# Side-chain replacements in a minibinder against MraZ

The target was the transcriptional regulator MraZ from Actinomycetota.

Target sequence: MFLGTFEHSLDEKGRLILPSAFREQFRAGAFLTESLDGCLSLMTESIFKEQVAEKQQLARAGRIARNQLRAFAAGSTRVTPDKQGRIPVSLDQRDFAGISKACVINGAITHLEVWSHDRWAELGGEGREALIAGDDTDIHLRLLLGQENQT

Starting binder sequence: SRAITAREYKHEAWRLYIRLLKEFRRLRREHPGMSAEERLARFDRGYIRRVVEEAFRELGVDDEEGREFLTEYLAVKMRRLILAHQ

This is the structural model for those sequences.
């Protein structure tokens, strides 16, 4: 379970130190993905595999576009924290999320979110309440489209 | 016209949500007594589809599947936003 909000910065090599409370959970590796919400998501391998499997199921069922599945995979990198608990954030991921240096790391219960500090501030508390974390876009679409199956 | 790329789709998802969020904030400032029902009507799926259609036209993209999914994504976000602040 990932809770709390932390302010961290990228180092000169584009690495982000993880909050110490979460380093053990990612010791065996993690996946850093581009979220449709405008941030990066850091997932354990098991959560990432569940996300991929779910999106594959939805694409086979015609409930999401196969391009959306490919977009999710294409923006993902496998990362392993170093001895100091740092993970690399690629140039493409930084560009996508609007990250230059200052970040906000937010616990989103099942995963971490990595936000540009500026984007986090622009959203405000109000805008953040509407976020569809990580895999939530597909879940919401599934629920909206799947409601017809109950009749 | 051409299909939307994955990079363009993700960028538009962020850009259009920020636009709609700013419109919601303006609406609340200018009409503070407006009900959640009235706000939901102002940010209905039809309006959001037109916003997405405009963005796709500006990019030179004609991708019905991309338009439909982005419209639904933004509609869900706006519904959450409005209901959280009723």
């Amino acid at each position: 379970m990932f809770l709390g909000t932390f302010e961290h910065s990228l180092d000169e090599k584009g690495r982000l130190i993880l909050p110490s409370a979460f380093r053990e959970q990612f010791r065996a590796g993690a996946f850093l993905t581009e979220s449709l919400d405008g941030c990066l998501s850091l997932m354990t391998e098991s959560i990432f595999k569940e996300q991929v499997a779910e999106k594959q199921q939805l694409a086979r069922a015609g409930r999401i576009a196969r391009n959306q599945l490919r977009a999710f995979a294409a923006g993902s990198t496998r990362v392993t924290p170093d001895k100091q608990g740092r993970i690399p954030v690629s140039l493409d991921q930084r560009d996508f999320a609007g990250i230059s240096k200052a970040c906000v790391i937010n616990g989103a219960i099942t995963h971490l979110e990595v936000w540009s500090h500026d984007r986090w501030a622009e959203l405000g508390g109000e805008g953040r309440e509407a976020l569809i974390a990580g895999d939530d876009t597909d879940i919401h679409l599934r629920l909206l489209l799947g409601q017809e199956n109950q009749t | 016209s051409r299909a939307i790329t994955a990079r363009e789709y993700k960028h538009e998802a962020w850009r259009l949500y920020i636009r709609l969020l700013k419109e919601f904030r303006r609406l609340r400032r200018e009409h503070p007594g407006m009900s959640a029902e009235e706000r939901l009507a102002r940010f209905d799926r039809g309006y959001i589809r037109r916003v997405v259609e405009e963005a796709f036209r500006e990019l030179g993209v004609d991708d019905e599947e991309g338009r439909e999914f982005l419209t639904e994504y933004l509609a869900v976000k706006m519904r959450r936003l409005i209901l959280a602040h009723q």

All structures, and all judgments of whether a replacement strengthened, weakened or preserved binding, came from computation rather than measurement.

## 1. A6→M + R7→N

In the binder's first helix, A6 rested against target A71, while R7 had no stable partner. The candidate was predicted to bind about as well as the starting design, which remained the current lead. M6 reached target N67 and Q68 as well as A71, and N7 stayed unengaged. The binder shifted, gaining a salt bridge to target R63 but parting its W14 from target G38, so gains and losses may have cancelled.

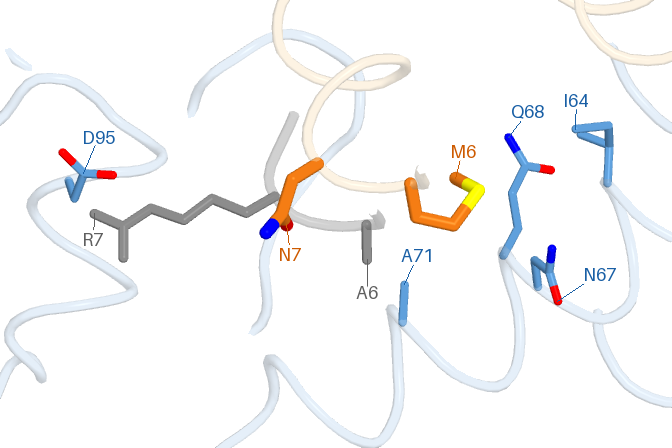
A6→M + R7→N, with old side chains in gray, new ones in orange, and target residues including N67, Q68 and A71 in blue. Dashes in these pictures mark polar contacts in a single prediction; the text goes by what most predictions agree on, which may be fewer bonds.

## 2. W14→R

Binder W14, in helix 1, lay against target G38, W115, R119 and L123. The calculation strongly disfavored arginine here, and no reliable bound arrangement emerged. A flexible cation was probably a poor substitute for the broad indole ring, particularly beside the positively charged target R119.

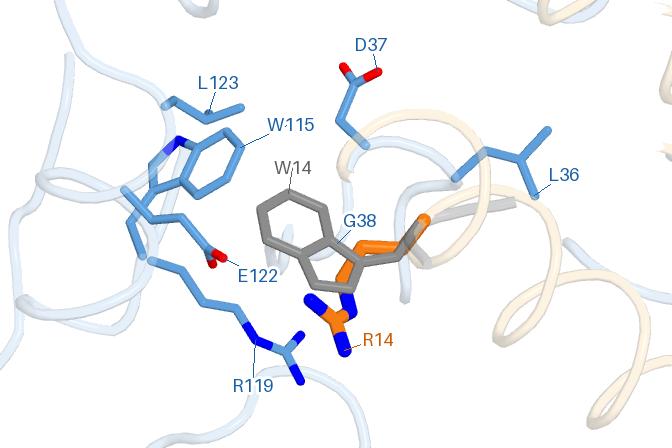
W14→R with target G38, W115, R119 and L123.

## 3. Y17→L + E72→Q

Binder Y17, in helix 1, touched target L123 and hydrogen-bonded to the backbone of target G127; E72, in helix 4, made no lasting contact. This candidate was expected to be a weaker binder. L17 touched only target L131, and Q72 remained free. Loss of the tyrosine's ring and hydroxyl was the likelier cause, although the replacements were not tested separately.

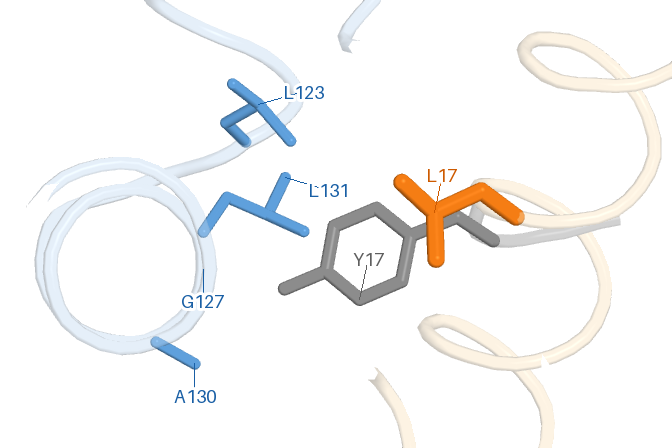
Y17→L with target L123, G127 and L131.

## 4. R7→A

Binder R7, which had no persistent target contact in the current lead, was shortened to alanine. The replacement was predicted to impair binding. A7 also had no partner, and binder E72 gained a contact with target L144. These contacts did not explain the decline.

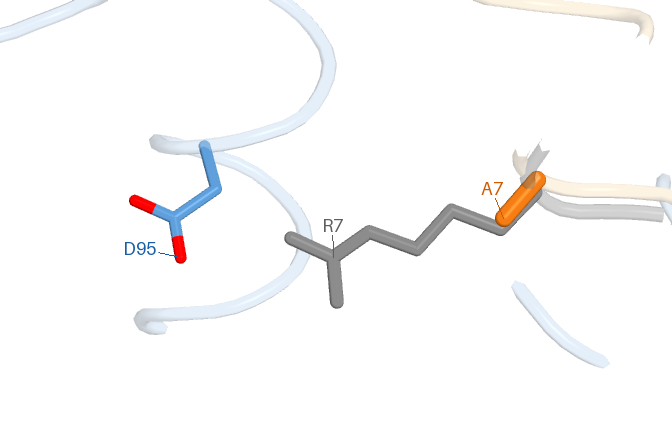
R7→A with target D95.

## 5. V76→R

Binder V76, in helix 4, only grazed target I132. Arginine was disfavored by the calculation, even though it formed a salt bridge with target D136 and lay against target I139. The new pair may not have repaid the cost of desolvating and ordering a long, charged side chain.

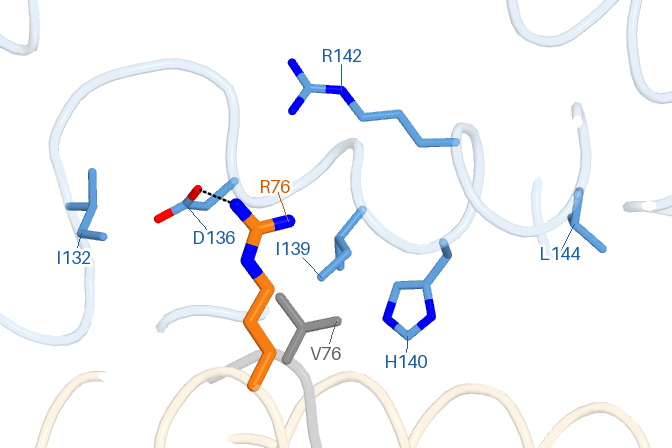
V76→R with target I132, D136 and I139.

## 6. K10→I + R25→M

Both positions lay in binder helix 1. K10 nestled among target E34, L36, A71 and F96, pairing with E34 and hydrogen-bonding to the A71 backbone. Binder R25 paired with target E126 and bonded to the backbones of target E122 and L123.

A much weaker binder was expected, and the candidate could not be placed with confidence. Neither hydrophobic side chain could supply those polar bonds, a plausible explanation that left each replacement's share unknown.

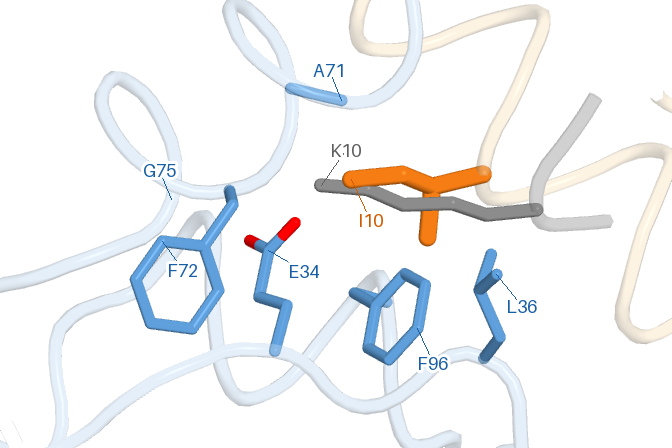
K10→I with target E34, L36, A71 and F96.

## 7. L21→M + K77→Y

Binder L21, in helix 1, contacted target L123 and G127. Binder K77, in helix 4, formed a salt bridge with target D37 and touched target L131 and I132. Together the replacements were predicted to impair binding severely, leaving no trustworthy model of the complex. Crowding by the tyrosine ring or altered packing at position 21 could have been responsible.

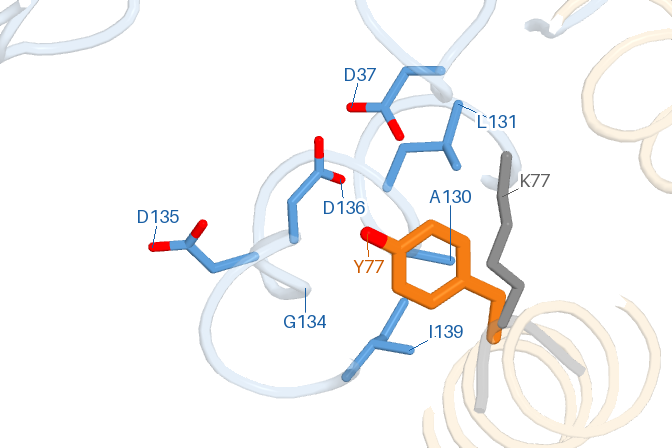
K77→Y with target D37, L131 and D135.

## 8. I18→R

In helix 1, binder I18 leaned against target E122. The calculation favored arginine, and this candidate became the current lead. R18 kept the contact and added a salt bridge to the same glutamate, which probably suited a cation better than a hydrocarbon neighbor. Elsewhere, binder Y17 reached target L131 and binder F69 and E72 reached target I139, while binder W14 lost target W115.

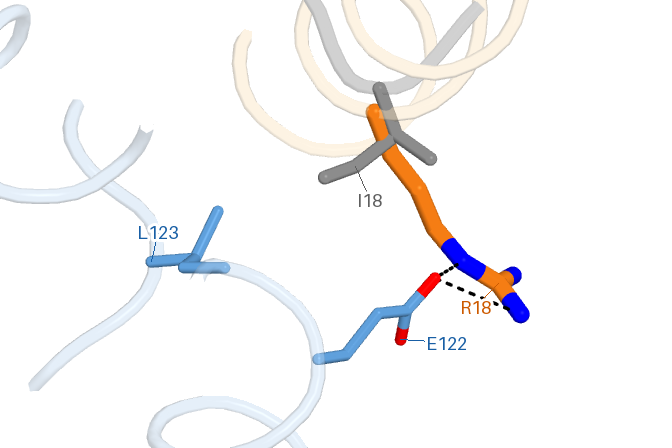
I18→R with target E122 and L123.

## 9. Y73→W + V76→A

In helix 4 of the current lead, Y73 touched target L36 and I139 and hydrogen-bonded to target D37, while V76 brushed target I139 and R142. The pair was expected to give a weaker binder. W73 contacted target L36 and L131 and bonded to target D135 instead of D37; A76 had no stable partner. Binder A13 and F69 also lost hydrophobic contacts, suggesting that the surrounding fit had been disturbed.

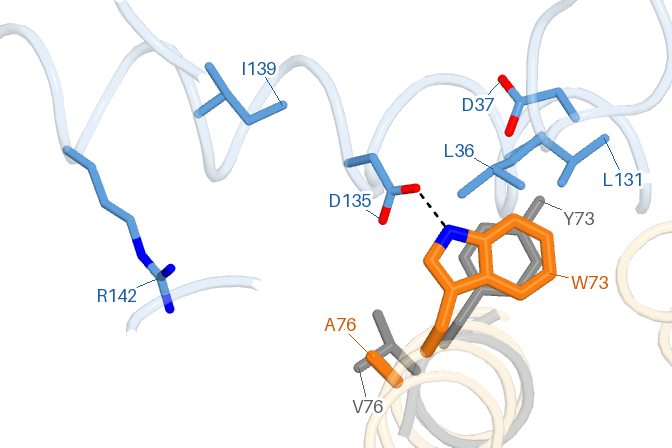
Y73→W + V76→A with target L36, D37, D135 and I139.

## 10. I4→P + K77→N

Binder I4, in a loop, skimmed target N67 and R70. Binder K77 now lay against target L131 and hydrogen-bonded to its backbone. The replacements were predicted to improve binding, and both joined R18 in the current lead.

P4 made no lasting contact, whereas N77 still touched target L131 and bonded to the backbone of target I132. Binder K10 exchanged its salt bridge with target E34 for a backbone hydrogen bond. The short amide may have fitted the target backbone better, or proline may have stiffened the loop; neither effect was isolated.

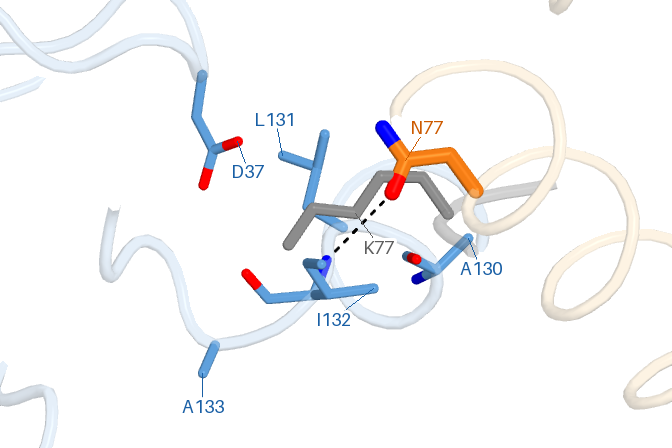
K77→N with target D37, L131 and I132.

## 11. Y73→R + H85→N

Binder Y73 rested on target L36, hydrogen-bonding to its backbone and to target D37. Near the end of helix 4, binder H85 touched and hydrogen-bonded to target E126. Predicted binding was essentially unchanged, so the current lead was kept. R73 retained target L36 and formed salt bridges with target D37 and D136, while N85 scarcely reached target E126. Lost hydrogen bonds, including that of binder N77, may have offset the new charge pairs.

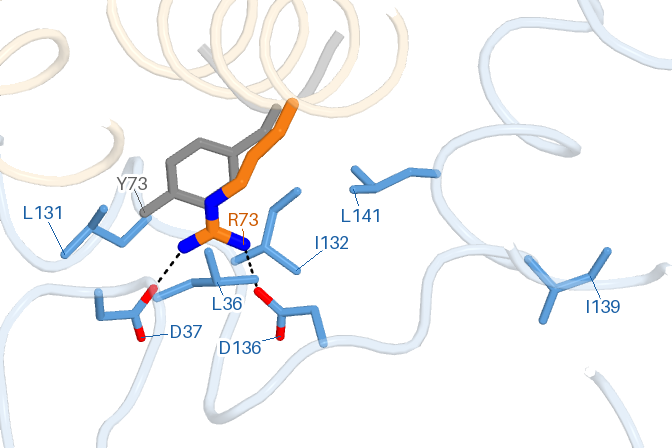
Y73→R with target L36, D37 and D136.

## 12. A6→W + N77→L

Binder A6 made only glancing contact with target A71 and A74, while binder N77 touched target L131 and bonded to the target I132 backbone. The calculation disfavored this candidate. W6 settled against target A71, and L77 kept target L131 but could not form the hydrogen bond. Binder H85 also lost its bond to target E126. These polar losses may have mattered, though the bulk of W6 could not be excluded.

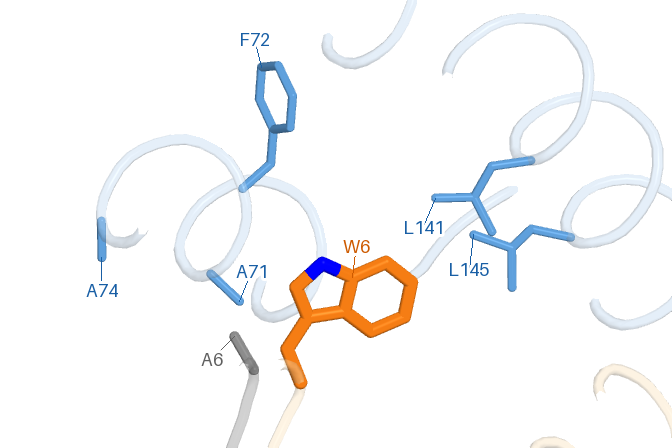
A6→W with target A71, F72 and A74.

## 13. L81→K

Binder L81, in helix 4, sat against target E126 and A130. With lysine there, the candidate was expected to be a far weaker binder, and its position on the target was uncertain. Despite the nearby glutamate, the site apparently called for nonpolar packing, perhaps because a charge would be partly buried.

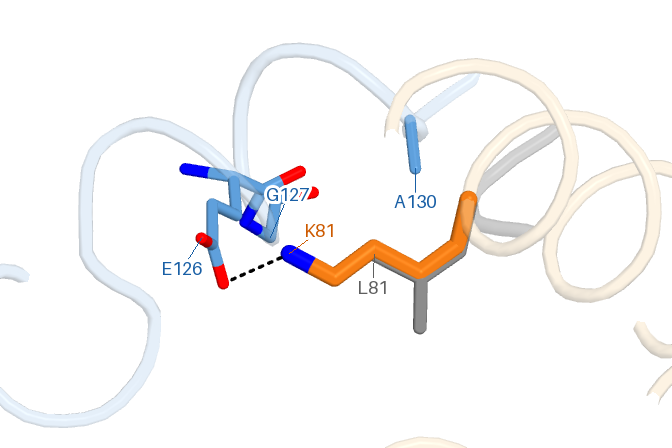
L81→K with target E126, G127 and A130.

## 14. Y73→W

Binder Y73, hydrogen-bonded to target D37 and the target L36 backbone, was this time replaced alone. Tryptophan was predicted to impair binding greatly, and no dependable complex was obtained. The larger ring, lacking a hydroxyl, probably could not reproduce tyrosine's fit, consistent with candidate 9.

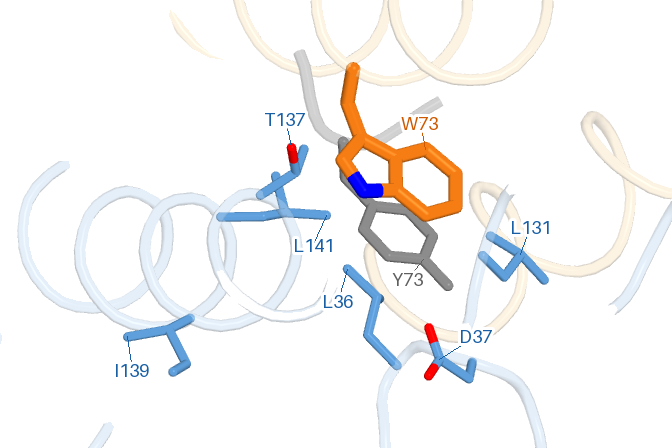
Y73→W with target L36, D37 and L131.

## 15. A3→L

Binder A3 lay in the N-terminal loop without a regular target partner. The calculation was indifferent to leucine, which was not adopted. L3 likewise made no lasting contact, so its extra hydrophobic surface presumably went unused.

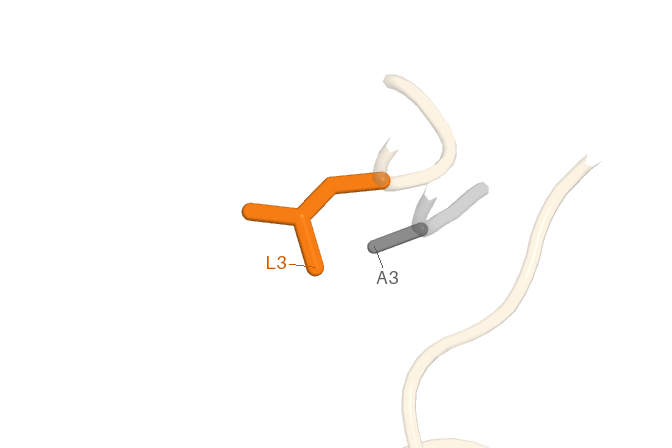
A3→L, with no target residue near enough to be drawn.

## 16. H85→N

Binder H85, which touched and hydrogen-bonded to target E126, was replaced on its own. Binding was predicted to be preserved, and the current lead stood. N85 only brushed the glutamate, while binder D63 gained a hydrogen bond to target N67. The histidine's bond thus seemed dispensable, which suggested that Y73→R had also been roughly neutral in candidate 11.

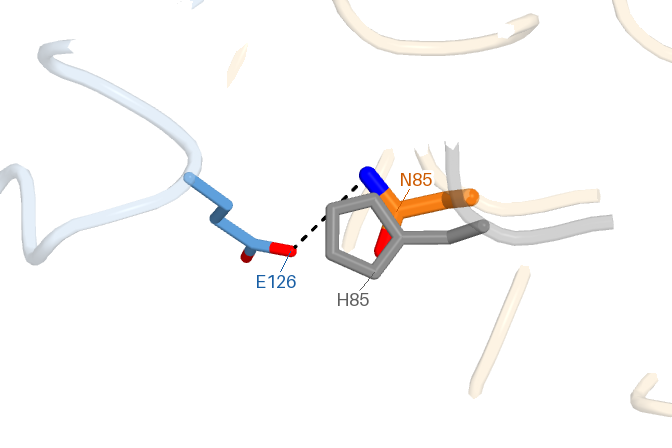
H85→N with target E126.

## 17. R18→Y

Binder R18 lay along target E122 and formed a salt bridge with it. Tyrosine was heavily disfavored by the calculation. Y18 kept the contact but lost the charge pairing. As with the original isoleucine, packing alone appeared to serve this site less well, and the rigid ring may have imposed a further cost.

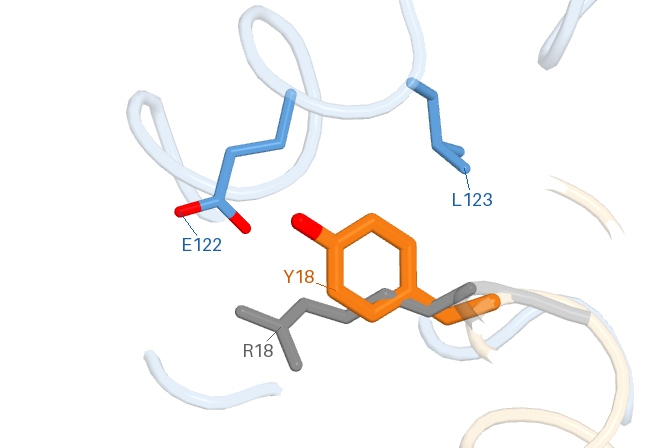
R18→Y with target E122 and L123.

## 18. K10→G + Y73→R

Binder K10 contacted target E34, L36, A71 and F96, bonding to the E34 and A71 backbones; binder Y73 engaged target L36 and D37. The candidate was expected to be a weaker binder. G10 scarcely met target L36 and F96, although R73 again paired with target D37 and D136, and binder R7 paired with target D92. Since R73 had seemed tolerated, the likelier cause was glycine, which removed the lysine's contacts and may have loosened the helix.

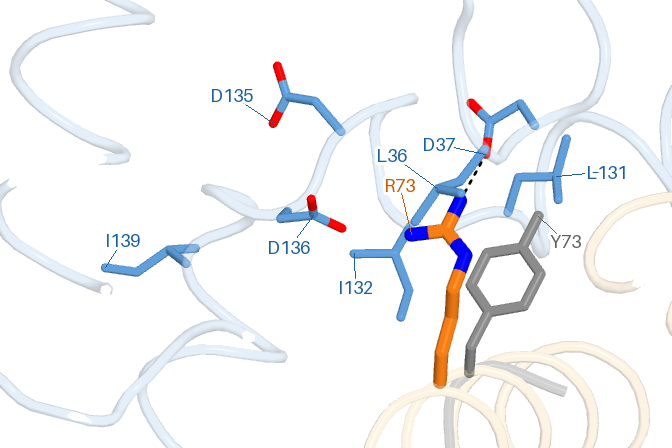
Y73→R with target L36, D37 and D136.

## The final design and what the target preferred

The best design was candidate 10, carrying I4→P + I18→R + K77→N. It was predicted to bind far better than the starting design, with a confidently modelled interface.

Final binder sequence: SRAPTAREYKHEAWRLYRRLLKEFRRLRREHPGMSAEERLARFDRGYIRRVVEEAFRELGVDDEEGREFLTEYLAVNMRRLILAHQ

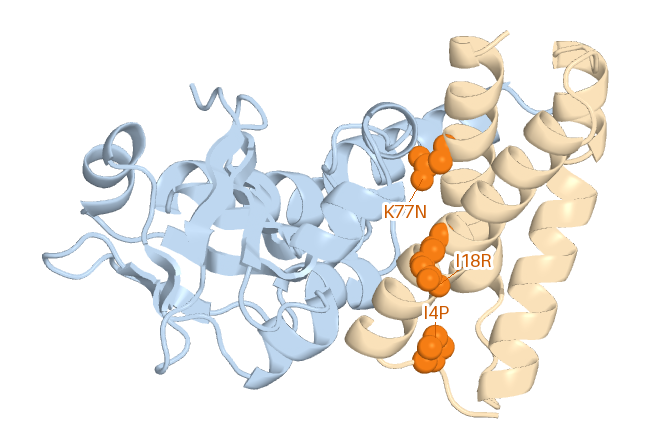
The final complex, with the target in pale blue, the binder in pale orange and side chains that differ from the start as orange spheres.

Binder helices 1 and 4 carried the modelled interface. On helix 1, the predictions favored tryptophan at 14, against target G38 and R119, and arginine at 18, paired with target E122. Binder R25 and R28 extended this charge matching to target E126. Paired replacements gave less direct support for keeping R25, the long lysine at 10, the hydrogen-bonding tyrosine at 17 and the leucine at 21.

On helix 4, the predictions favored nonpolar leucine at 81, and valine over arginine at 76. Position 73 accepted tyrosine or, apparently, arginine, both of which touched target L36 while bonding to target D37. A small amide at 77, reaching the target backbone, was favored in company with proline at 4. Binder positions 3 and 85 tolerated the replacements tried.

The calculations argued against arginine at binder position 14, lysine at 81, tryptophan at 73, tyrosine at 18 and, for unclear reasons, alanine at 7. Extra contacts or salt bridges did not by themselves ensure better predicted binding: added charge was favored where it met an opposite charge while preserving the packing already in place.